Designing an antibody Fv against Chryseobacterium Immunity protein 51

Our target was Immunity protein 51 from Chryseobacterium: MEYNFNELLLPDDIFEIVQEEGFWETDEYAPFFIEINFVKGDTEEGDFLFSVQFDPGSSEFEQSNIFISSRGYEQNGYGWAEFLATELQRCSPQTFESLEFDPEAETCSIATVSKDAFHIMLECLQNIFRNIRISQN

We began with this antibody Fv, numbered sequentially along each chain: VH: EVQLVESGGGLVQPGGSLRLSCAASGFTISAHHMHWVRQAPGKGLEWVSAIWANFGYKYYADSVKGRFTISRDNSKNTLYLQMNSLRAEDTAVYYCARVDIGEPFFAMGLDVWGQGTLVTVSS VL: DIQMTQSPSSLSASVGDRVTITCQASQDLFIVVNWYQQKPGKAPKLLIYDTDILHTGVPSRFSGSGSGTDFTFTISSLQPEDIATYYCQQNYDMKWTFGQGTKVEIK

Predicted complex (target, then binder):
């Protein structure tokens, strides 16, 4: 499945929703899960944390797991975190410096407090996965 | 210019210990996957160990697991190999090597190598 | 672990000859293979990565191919400076292994 993050994902009233509910989330980009959380008081762009998360064990990652394993990465959240950290540095070093990785054995999660960095990171992810598919053909 | 320089090799008795150093210049060692590869006199290449860039995950060949430890000191831009319980079969030239991840196609080749340091394990 | 078996262990050829070295993996785990050149007394040099991609600055007479368990390295026209030992290497699942090497000499 081709991943397309180029459209605006966010409701017009997203910041009101997040301030009131503490979070907003969507699975419209499955197998990726996107979440925005309210975080108190620390950012120039507001009080929000933007995150994307996925489960490498899901069937949608079967071919991508084979790919990263062929390059020496583990097929779990830890291996994906190392692979994506490496490739995101290659794509946008400046954006990478604002990213926080939170891998576990079953999940890989990437977050930032910068809305602009989040959009650039999603564009990088789209390109990374496209290039994986190209390399396998 | 990108360079790797190994040091710390020498003569050591079986059961002894030795620490190898690999000083990097022209790039930041913590931003690359780093490896040790060895070559016994007159023999082929044998992979020994790796440390991943971002989160520092460490991997070892079965022949050295439990005896060797890879590490790095980012403030000195230096990779290390601590070798314990050395055996005669550990006699080799030890190379450090880098994976350059700068190519857009996920390259994992060892593109920069040091000139090696000789470890001789002999009584 | 995936073992990599190279053939032949050594060869002699004339300048201008096509040289072919093969590398066989013990298991089909969708691996890719890197190829290295080592001249006497020197550190290895990367020639080919990801099975068939030429490393920057490597002459076009070198090439690689293969998939599954069978991989091939070719020098299309052997030159005197190509006297070396050549190694294949795979990196599946952080258990990197080299072939035993192929020594190439000029007749």
């Amino acid at each position: 499945m081709e991943y397309n993050f180029n459209e605006l994902l966010l409701p017009d009233d997203i910041f009101e929703i997040v301030q009131e509910e503490g979070f907003w989330e969507t699975d419209e980009y499955a197998p990726f899960f996107i979440e925005i959380n309210f975080v108190k008081g620390d950012t120039e762009e507001g009080d929000f944390l933007f995150s994307v998360q996925f489960d490498p064990g899901s069937s949608e990652f079967e071919q991508s797991n084979i790919f990263i394993s062929s390059r020496g990465y583990e097929q779990n959240g830890y291996g994906w975190a190392e692979f994506l950290a490496t490739e995101l540095q290659r794509c946008s070093p400046q954006t990478f410096e604002s990213l926080e990785f939170d891998p576990e054995a079953e999940t890989c999660s990437i977050a930032t407090v910068s809305k602009d960095a989040f959009h650039i990171m999603l564009e990088c992810l789209q390109n990374i996965f496209r290039n994986i598919r190209i390399s396998q053909n | 210019e990108v360079q790797l320089v190994e040091s710390g090799g020498g003569l050591v008795q079986p059961g002894g210990s030795l620490r190898l150093s690999c000083a990097a210049s022209g790039f930041t060692i913590s931003a690359h996957h780093m490896h040790w590869v060895r070559q016994a006199p007159g023999k082929g290449l044998e992979w020994v160990s790796a440390i991943w860039a971002n989160f520092g995950y460490k991997y070892y060949a079965d022949s050295v697991k439990g005896r060797f430890t890879i590490s790095r000191d980012n403030s000195k831009n230096t990779l290390y190999l601590q070798m314990n319980s050395l055996r005669a079969e550990d006699t080799a030239v030890y190379y450090c090597a880098r994976v350059d991840i700068g190519e857009p196609f996920f390259a994992m080749g060892l593109d920069v190598w040091g000139q090696g340091t000789l470890v001789t394990v002999s009584s | 672990d995936i073992q990599m078996t190279q053939s032949p262990s050594s060869l002699s050829a004339s300048v201008g000859d096509r040289v072919t070295i093969t590398c066989q993996a013990s298991q089909d785990l969708f691996i890719v293979v890197n190829w290295y050149q080592q001249k006497p007394g020197k550190a290895p040099k990367l020639l080919i990565y990801d099975t068939d991609i030429l490393h920057t600055g490597v002459p076009s007479r070198f090439s690689g191919s293969g998939s599954g368990t069978d991989f091939t390295f070719t020098i299309s026209s052997l030159q005197p400076e190509d006297i070396a030992t050549y190694y294949c290497q795979q990196n599946y699942d952080m258990k990197w292994t080299f072939g035993q090497g192929t020594k190439v000499e000029i007749k």

The site was mostly helical. The light chain faced target Ile66 through Gly72, while the heavy chain covered the loop around target Tyr73 and the helix bearing Glu82 and Arg90. Every structure and every effect on binding here was computed, not measured. Each variant was made from the best design so far, the incumbent.

The first variant put phenylalanine in place of heavy-chain Tyr59, which hydrogen-bonded to target Glu74, and threonine in place of light-chain Asp50, which formed a salt bridge with target Arg71. In predicted binding, it fell far short of the incumbent. No reliable pose emerged. Both mutations removed groups that paired with charged target residues, so either could have been responsible.

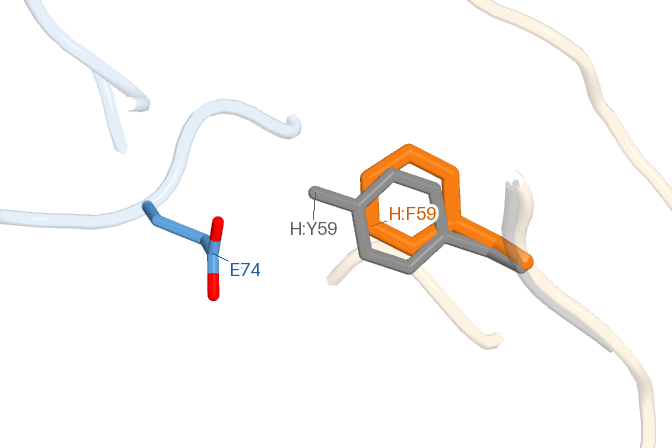
Phenylalanine (orange) in place of heavy-chain Tyr59 (gray), laid onto the earlier pose, with target Glu74 (blue). Each close-up shows one of several predicted models, with close polar atoms joined by dashes; the discussion ignores those that don't recur across predictions.

Next came phenylalanine in place of both heavy-chain Asn54, which hydrogen-bonded to target Glu82, Thr86 and Gln89, and light-chain Tyr92, which rested on target Ser69 and Ser70. Predicted binding went up, and this became the incumbent. Heavy-chain Phe54 kept a backbone bond to target Glu82 and lay across Ala85, Thr86, Gln89 and Phe96, while light-chain Phe92 kept both serine contacts. Covering more of the helix may have helped, but neither mutation was tested alone.

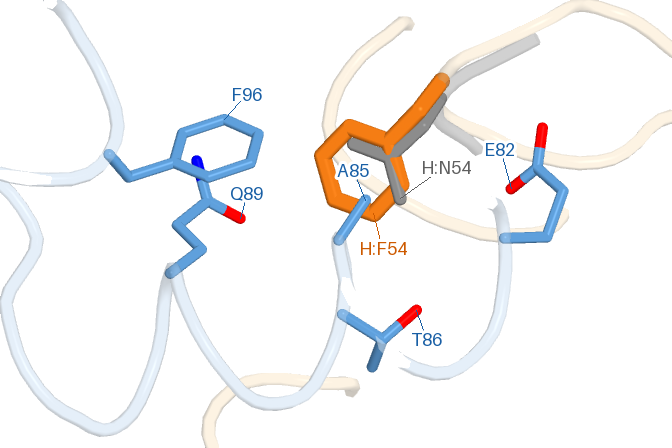
Phenylalanine in place of heavy-chain Asn54, with target Glu82, Ala85, Thr86, Gln89 and Phe96.

Asparagine then returned in place of heavy-chain Phe54 on that helix, with isoleucine in place of heavy-chain Tyr57, which touched target Tyr78 and Glu82. The result was a comparable predicted hit, and the incumbent stayed. The asparagine recovered its hydrogen bonds, and the isoleucine kept only target Tyr78. Polar bonding and aromatic packing may therefore have been alternative ways to hold this helix.

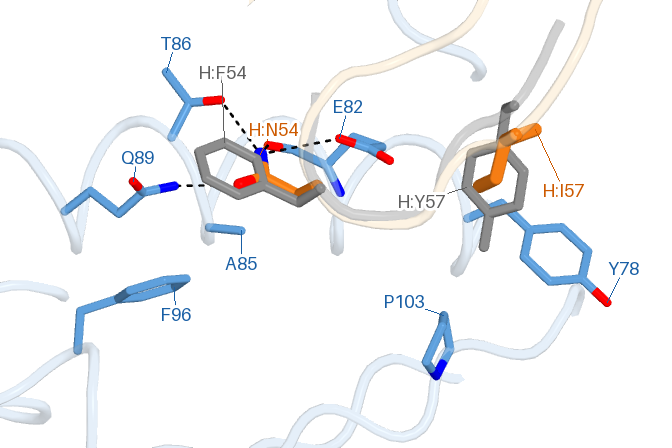
Asparagine and isoleucine in place of heavy-chain Phe54 and Tyr57, with target Tyr78, Glu82, Thr86 and Gln89.

Another variant put histidine in place of both heavy-chain Phe55, nestled against target Ala81, Glu82, Ala85 and Phe101, and light-chain Asn91, which touched target Arg71 and shared a backbone hydrogen bond with Gly72. It was expected to bind far worse, and could not be placed with confidence. Histidine may have been too polar for the first site or too bulky for the second.

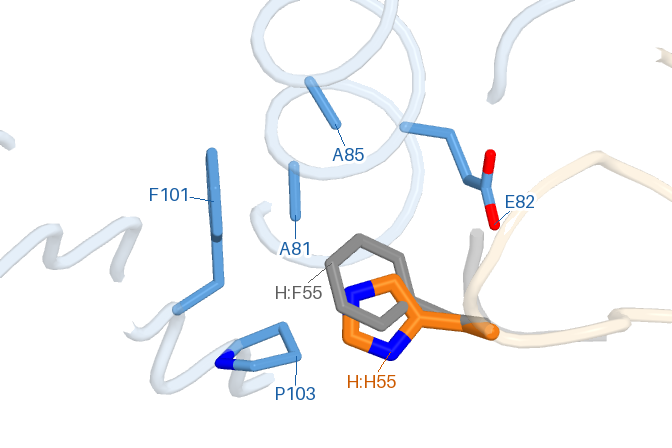
Histidine in place of heavy-chain Phe55, laid onto the earlier pose, with target Ala81, Ala85 and Phe101.

Then came tyrosine in place of heavy-chain Gly102, which grazed target Arg90, and tryptophan in place of heavy-chain Phe106, which sat among target Phe67, Phe83, Glu87, Asn131 and Ile132. The pair made predicted binding little different and was not kept. The tyrosine hydrogen-bonded to target Gln89 and Arg90, and the tryptophan to target Glu87. Losses elsewhere, including the backbone bond from heavy-chain Glu103 to target Arg90, perhaps cancelled those gains.

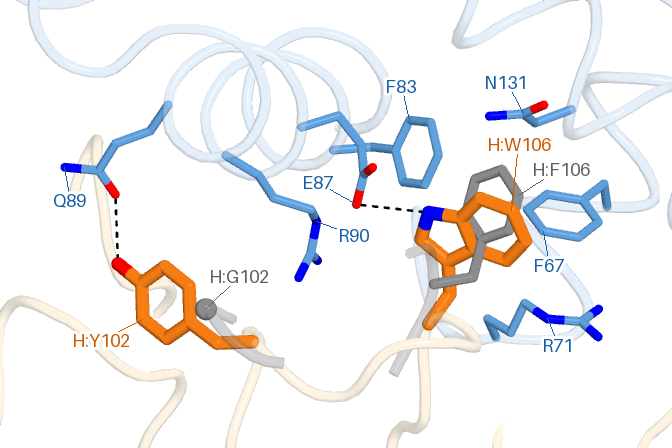
Tyrosine and tryptophan in place of heavy-chain Gly102 and Phe106, with target Phe67, Phe83, Glu87, Gln89 and Arg90.

Serine in place of heavy-chain Ala107, which hardly reached target Arg90, came with alanine in place of light-chain Val32, which leaned on target Arg71. Together they greatly weakened predicted binding, leaving no dependable pose. Trimming the valine may have removed support for that arginine, or the serine may have disturbed its own loop.

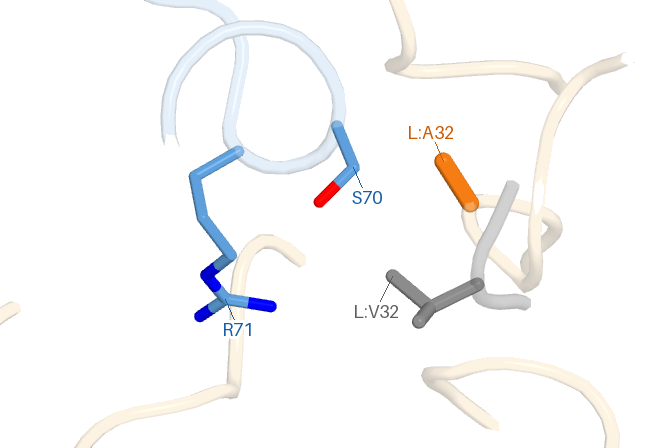
Alanine in place of light-chain Val32, with target Ser70 and Arg71.

The following variant had phenylalanine in place of heavy-chain Tyr57, beside target Tyr78 and Glu82, and aspartate in place of heavy-chain Met108, against target Arg71 and Tyr73. It outperformed the incumbent in modelled binding and replaced it. The new ring kept both contacts, while the aspartate touched only target Arg71. A negative charge near that arginine plausibly helped, although no salt bridge appeared and the credit could not be divided.

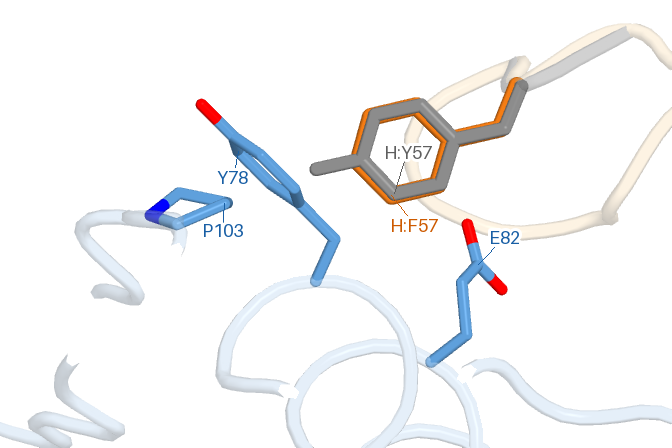
Phenylalanine in place of heavy-chain Tyr57, with target Tyr78, Glu82 and Pro103.

Next, valine went in place of heavy-chain Tyr59, the partner of target Glu74, and lysine in place of light-chain Asp50, the partner of target Arg71. Predicted binding went down sharply, with no trustworthy pose. Valine could not supply the tyrosine's hydrogen bond, and lysine probably repelled the arginine.

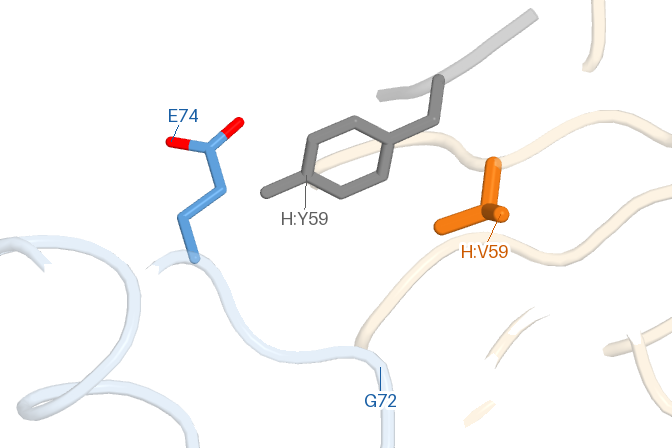
Valine in place of heavy-chain Tyr59, with target Gly72 and Glu74.

Phenylalanine in place of heavy-chain Tyr59, at target Glu74, then reappeared alongside glycine in place of light-chain Phe92, which covered target Ser69 and Ser70. This was a weaker predicted hit than the incumbent. The phenylalanine found no consistent contact, and the glycine only brushed the serines. Still, a pose survived, hinting that losing light-chain Asp50 had mattered in the first variant, though the backgrounds differed.

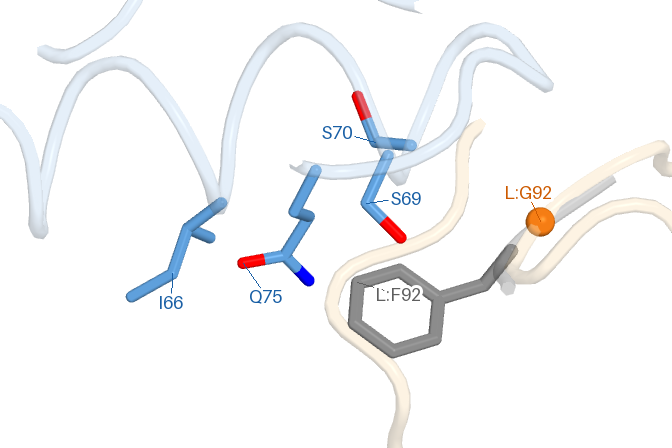
Glycine in place of light-chain Phe92, with target Ile66, Ser69, Ser70 and Gln75.

Tryptophan in place of heavy-chain Phe55, then touching target Ala81, Glu82, Phe101 and Pro103, was paired with lysine in place of light-chain Phe92, over the same serines. The variant was expected to bind worse. The tryptophan held its patch, but the lysine lost target Ser69, and heavy-chain Tyr59 lost its hydrogen bond to target Glu74. The larger ring may have displaced its neighbours.

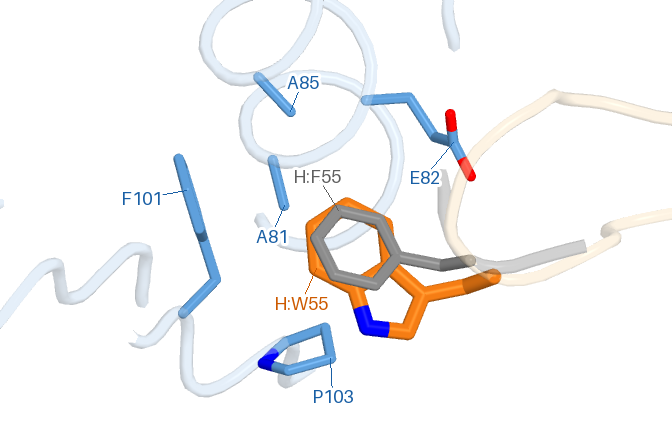
Tryptophan in place of heavy-chain Phe55, with target Ala81, Glu82, Ala85, Phe101 and Pro103.

Then we had tyrosine in place of heavy-chain Trp52, which lay against target Glu82, and leucine in place of light-chain Phe30, which met target Ile66. These mutations made predicted binding stronger, and both were carried forward. The tyrosine kept the old contact, added target Gly72 and Tyr73, and hydrogen-bonded to the glycine's backbone. The leucine stayed on target Ile66, now joined by light-chain Phe92. Either adjustment could have improved the fit.

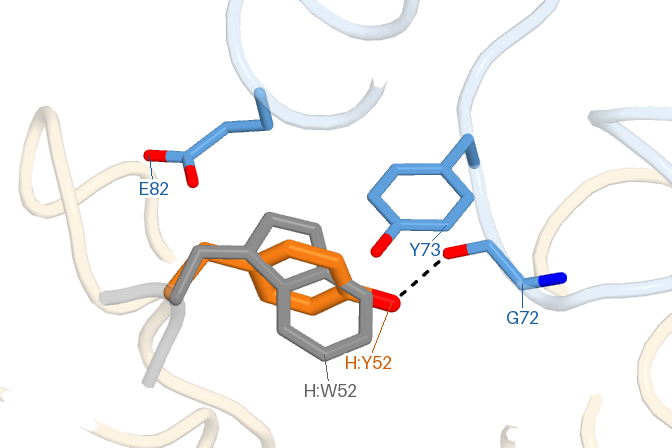
Tyrosine in place of heavy-chain Trp52, with target Gly72, Tyr73 and Glu82.

Histidine in place of heavy-chain Phe54, on the helix around target Thr86, came with proline in place of heavy-chain Glu103, whose backbone bonded to target Arg90. They left predicted binding essentially unchanged, so the incumbent remained. The histidine kept most of the packing and hydrogen-bonded to target Thr86, while the proline lost the arginine bond, possibly an even trade.

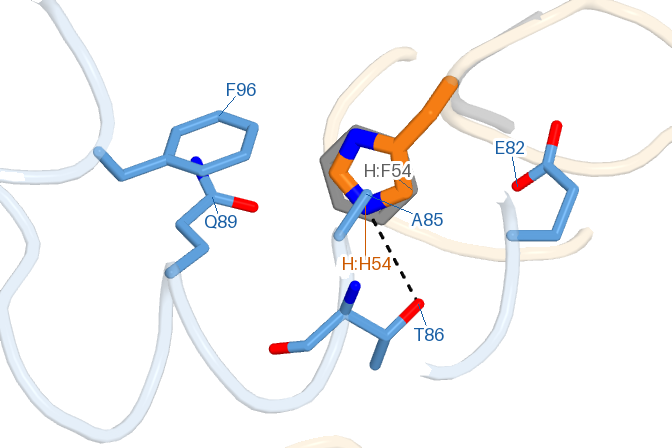
Histidine in place of heavy-chain Phe54, with target Glu82, Ala85, Thr86, Gln89 and Phe96.

Another variant put tyrosine in place of heavy-chain Phe55, on the patch around target Ala85 and Phe101, and asparagine in place of light-chain Leu29, which skimmed target Ile66. Its computed binding underperformed the incumbent's. The tyrosine lost target Ala85, and the asparagine remained peripheral. The hydroxyl may have suited that nonpolar patch poorly, or the leucine may have supported its own loop.

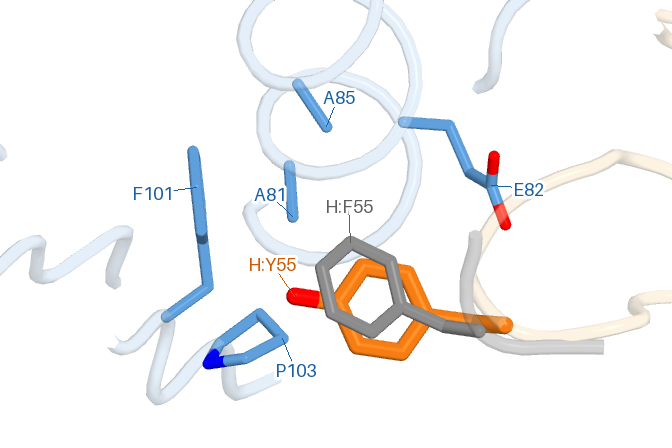
Tyrosine in place of heavy-chain Phe55, with target Ala81, Glu82, Ala85, Phe101 and Pro103.

Asparagine then went in place of heavy-chain Tyr59, still bonded to target Glu74, and tyrosine in place of light-chain Phe92, which spanned target Ile66, Ser69 and Ser70. Predicted binding went down. The asparagine, probably too short to reach, made no stable contact, and the new tyrosine retained only target Ser69.

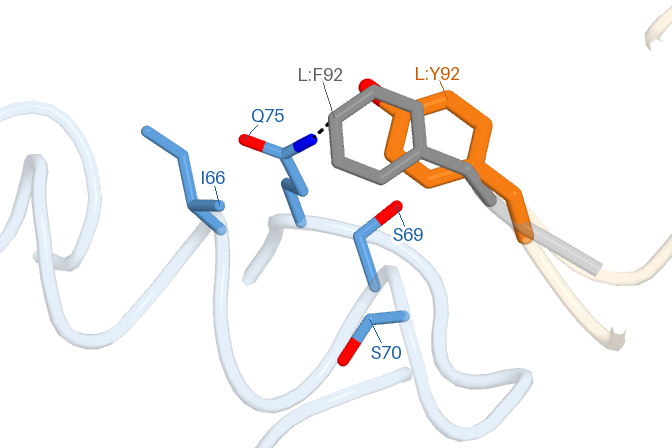
Tyrosine in place of light-chain Phe92, with target Ile66, Ser69, Ser70 and Gln75.

The best design overall carried heavy-chain Tyr52, Phe54, Phe57 and Asp108 with light-chain Leu30 and Phe92. Its interface was confidently modelled, and it was predicted to bind far better than the starting antibody. Its sequence was: VH: EVQLVESGGGLVQPGGSLRLSCAASGFTISAHHMHWVRQAPGKGLEWVSAIYAFFGFKYYADSVKGRFTISRDNSKNTLYLQMNSLRAEDTAVYYCARVDIGEPFFADGLDVWGQGTLVTVSS VL: DIQMTQSPSSLSASVGDRVTITCQASQDLLIVVNWYQQKPGKAPKLLIYDTDILHTGVPSRFSGSGSGTDFTFTISSLQPEDIATYYCQQNFDMKWTFGQGTKVEIK

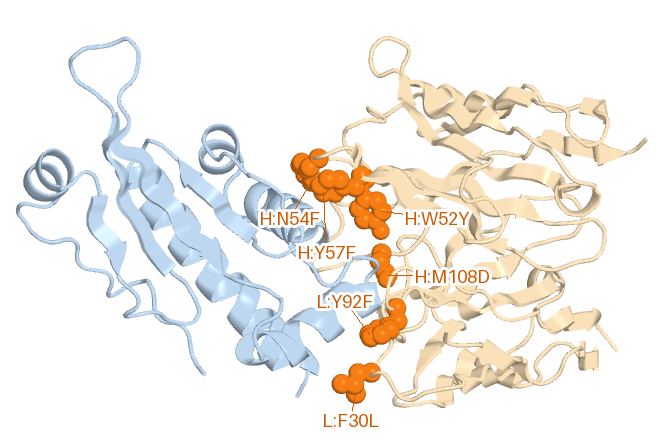
The final complex, with the target pale blue, the binder pale orange and side chains differing from the start as orange spheres.

So what did this target want? Along its Glu82 helix and the adjoining loop, the predictions favored heavy-chain aromatics: tyrosine at 52, phenylalanine at 55 and 57, and tyrosine at 59 to reach target Glu74. Heavy-chain 54 seemed more permissive, with phenylalanine, histidine and asparagine all appearing in comparable designs, and heavy-chain 106 accommodated phenylalanine or tryptophan against target Phe67 and Phe83. Around target Arg71, they favored negative charge and close packing, from light-chain Asp50 and Val32 and heavy-chain Asp108. Near target Ile66, they favored nonpolar side chains at light-chain 30 and 92.

The predictions argued against replacing heavy-chain Tyr59 or light-chain Asp50, making heavy-chain Phe55 larger or more polar, shrinking light-chain Val32, or removing the ring at light-chain 92. Because the mutations always came in pairs, each of those preferences remained an inference.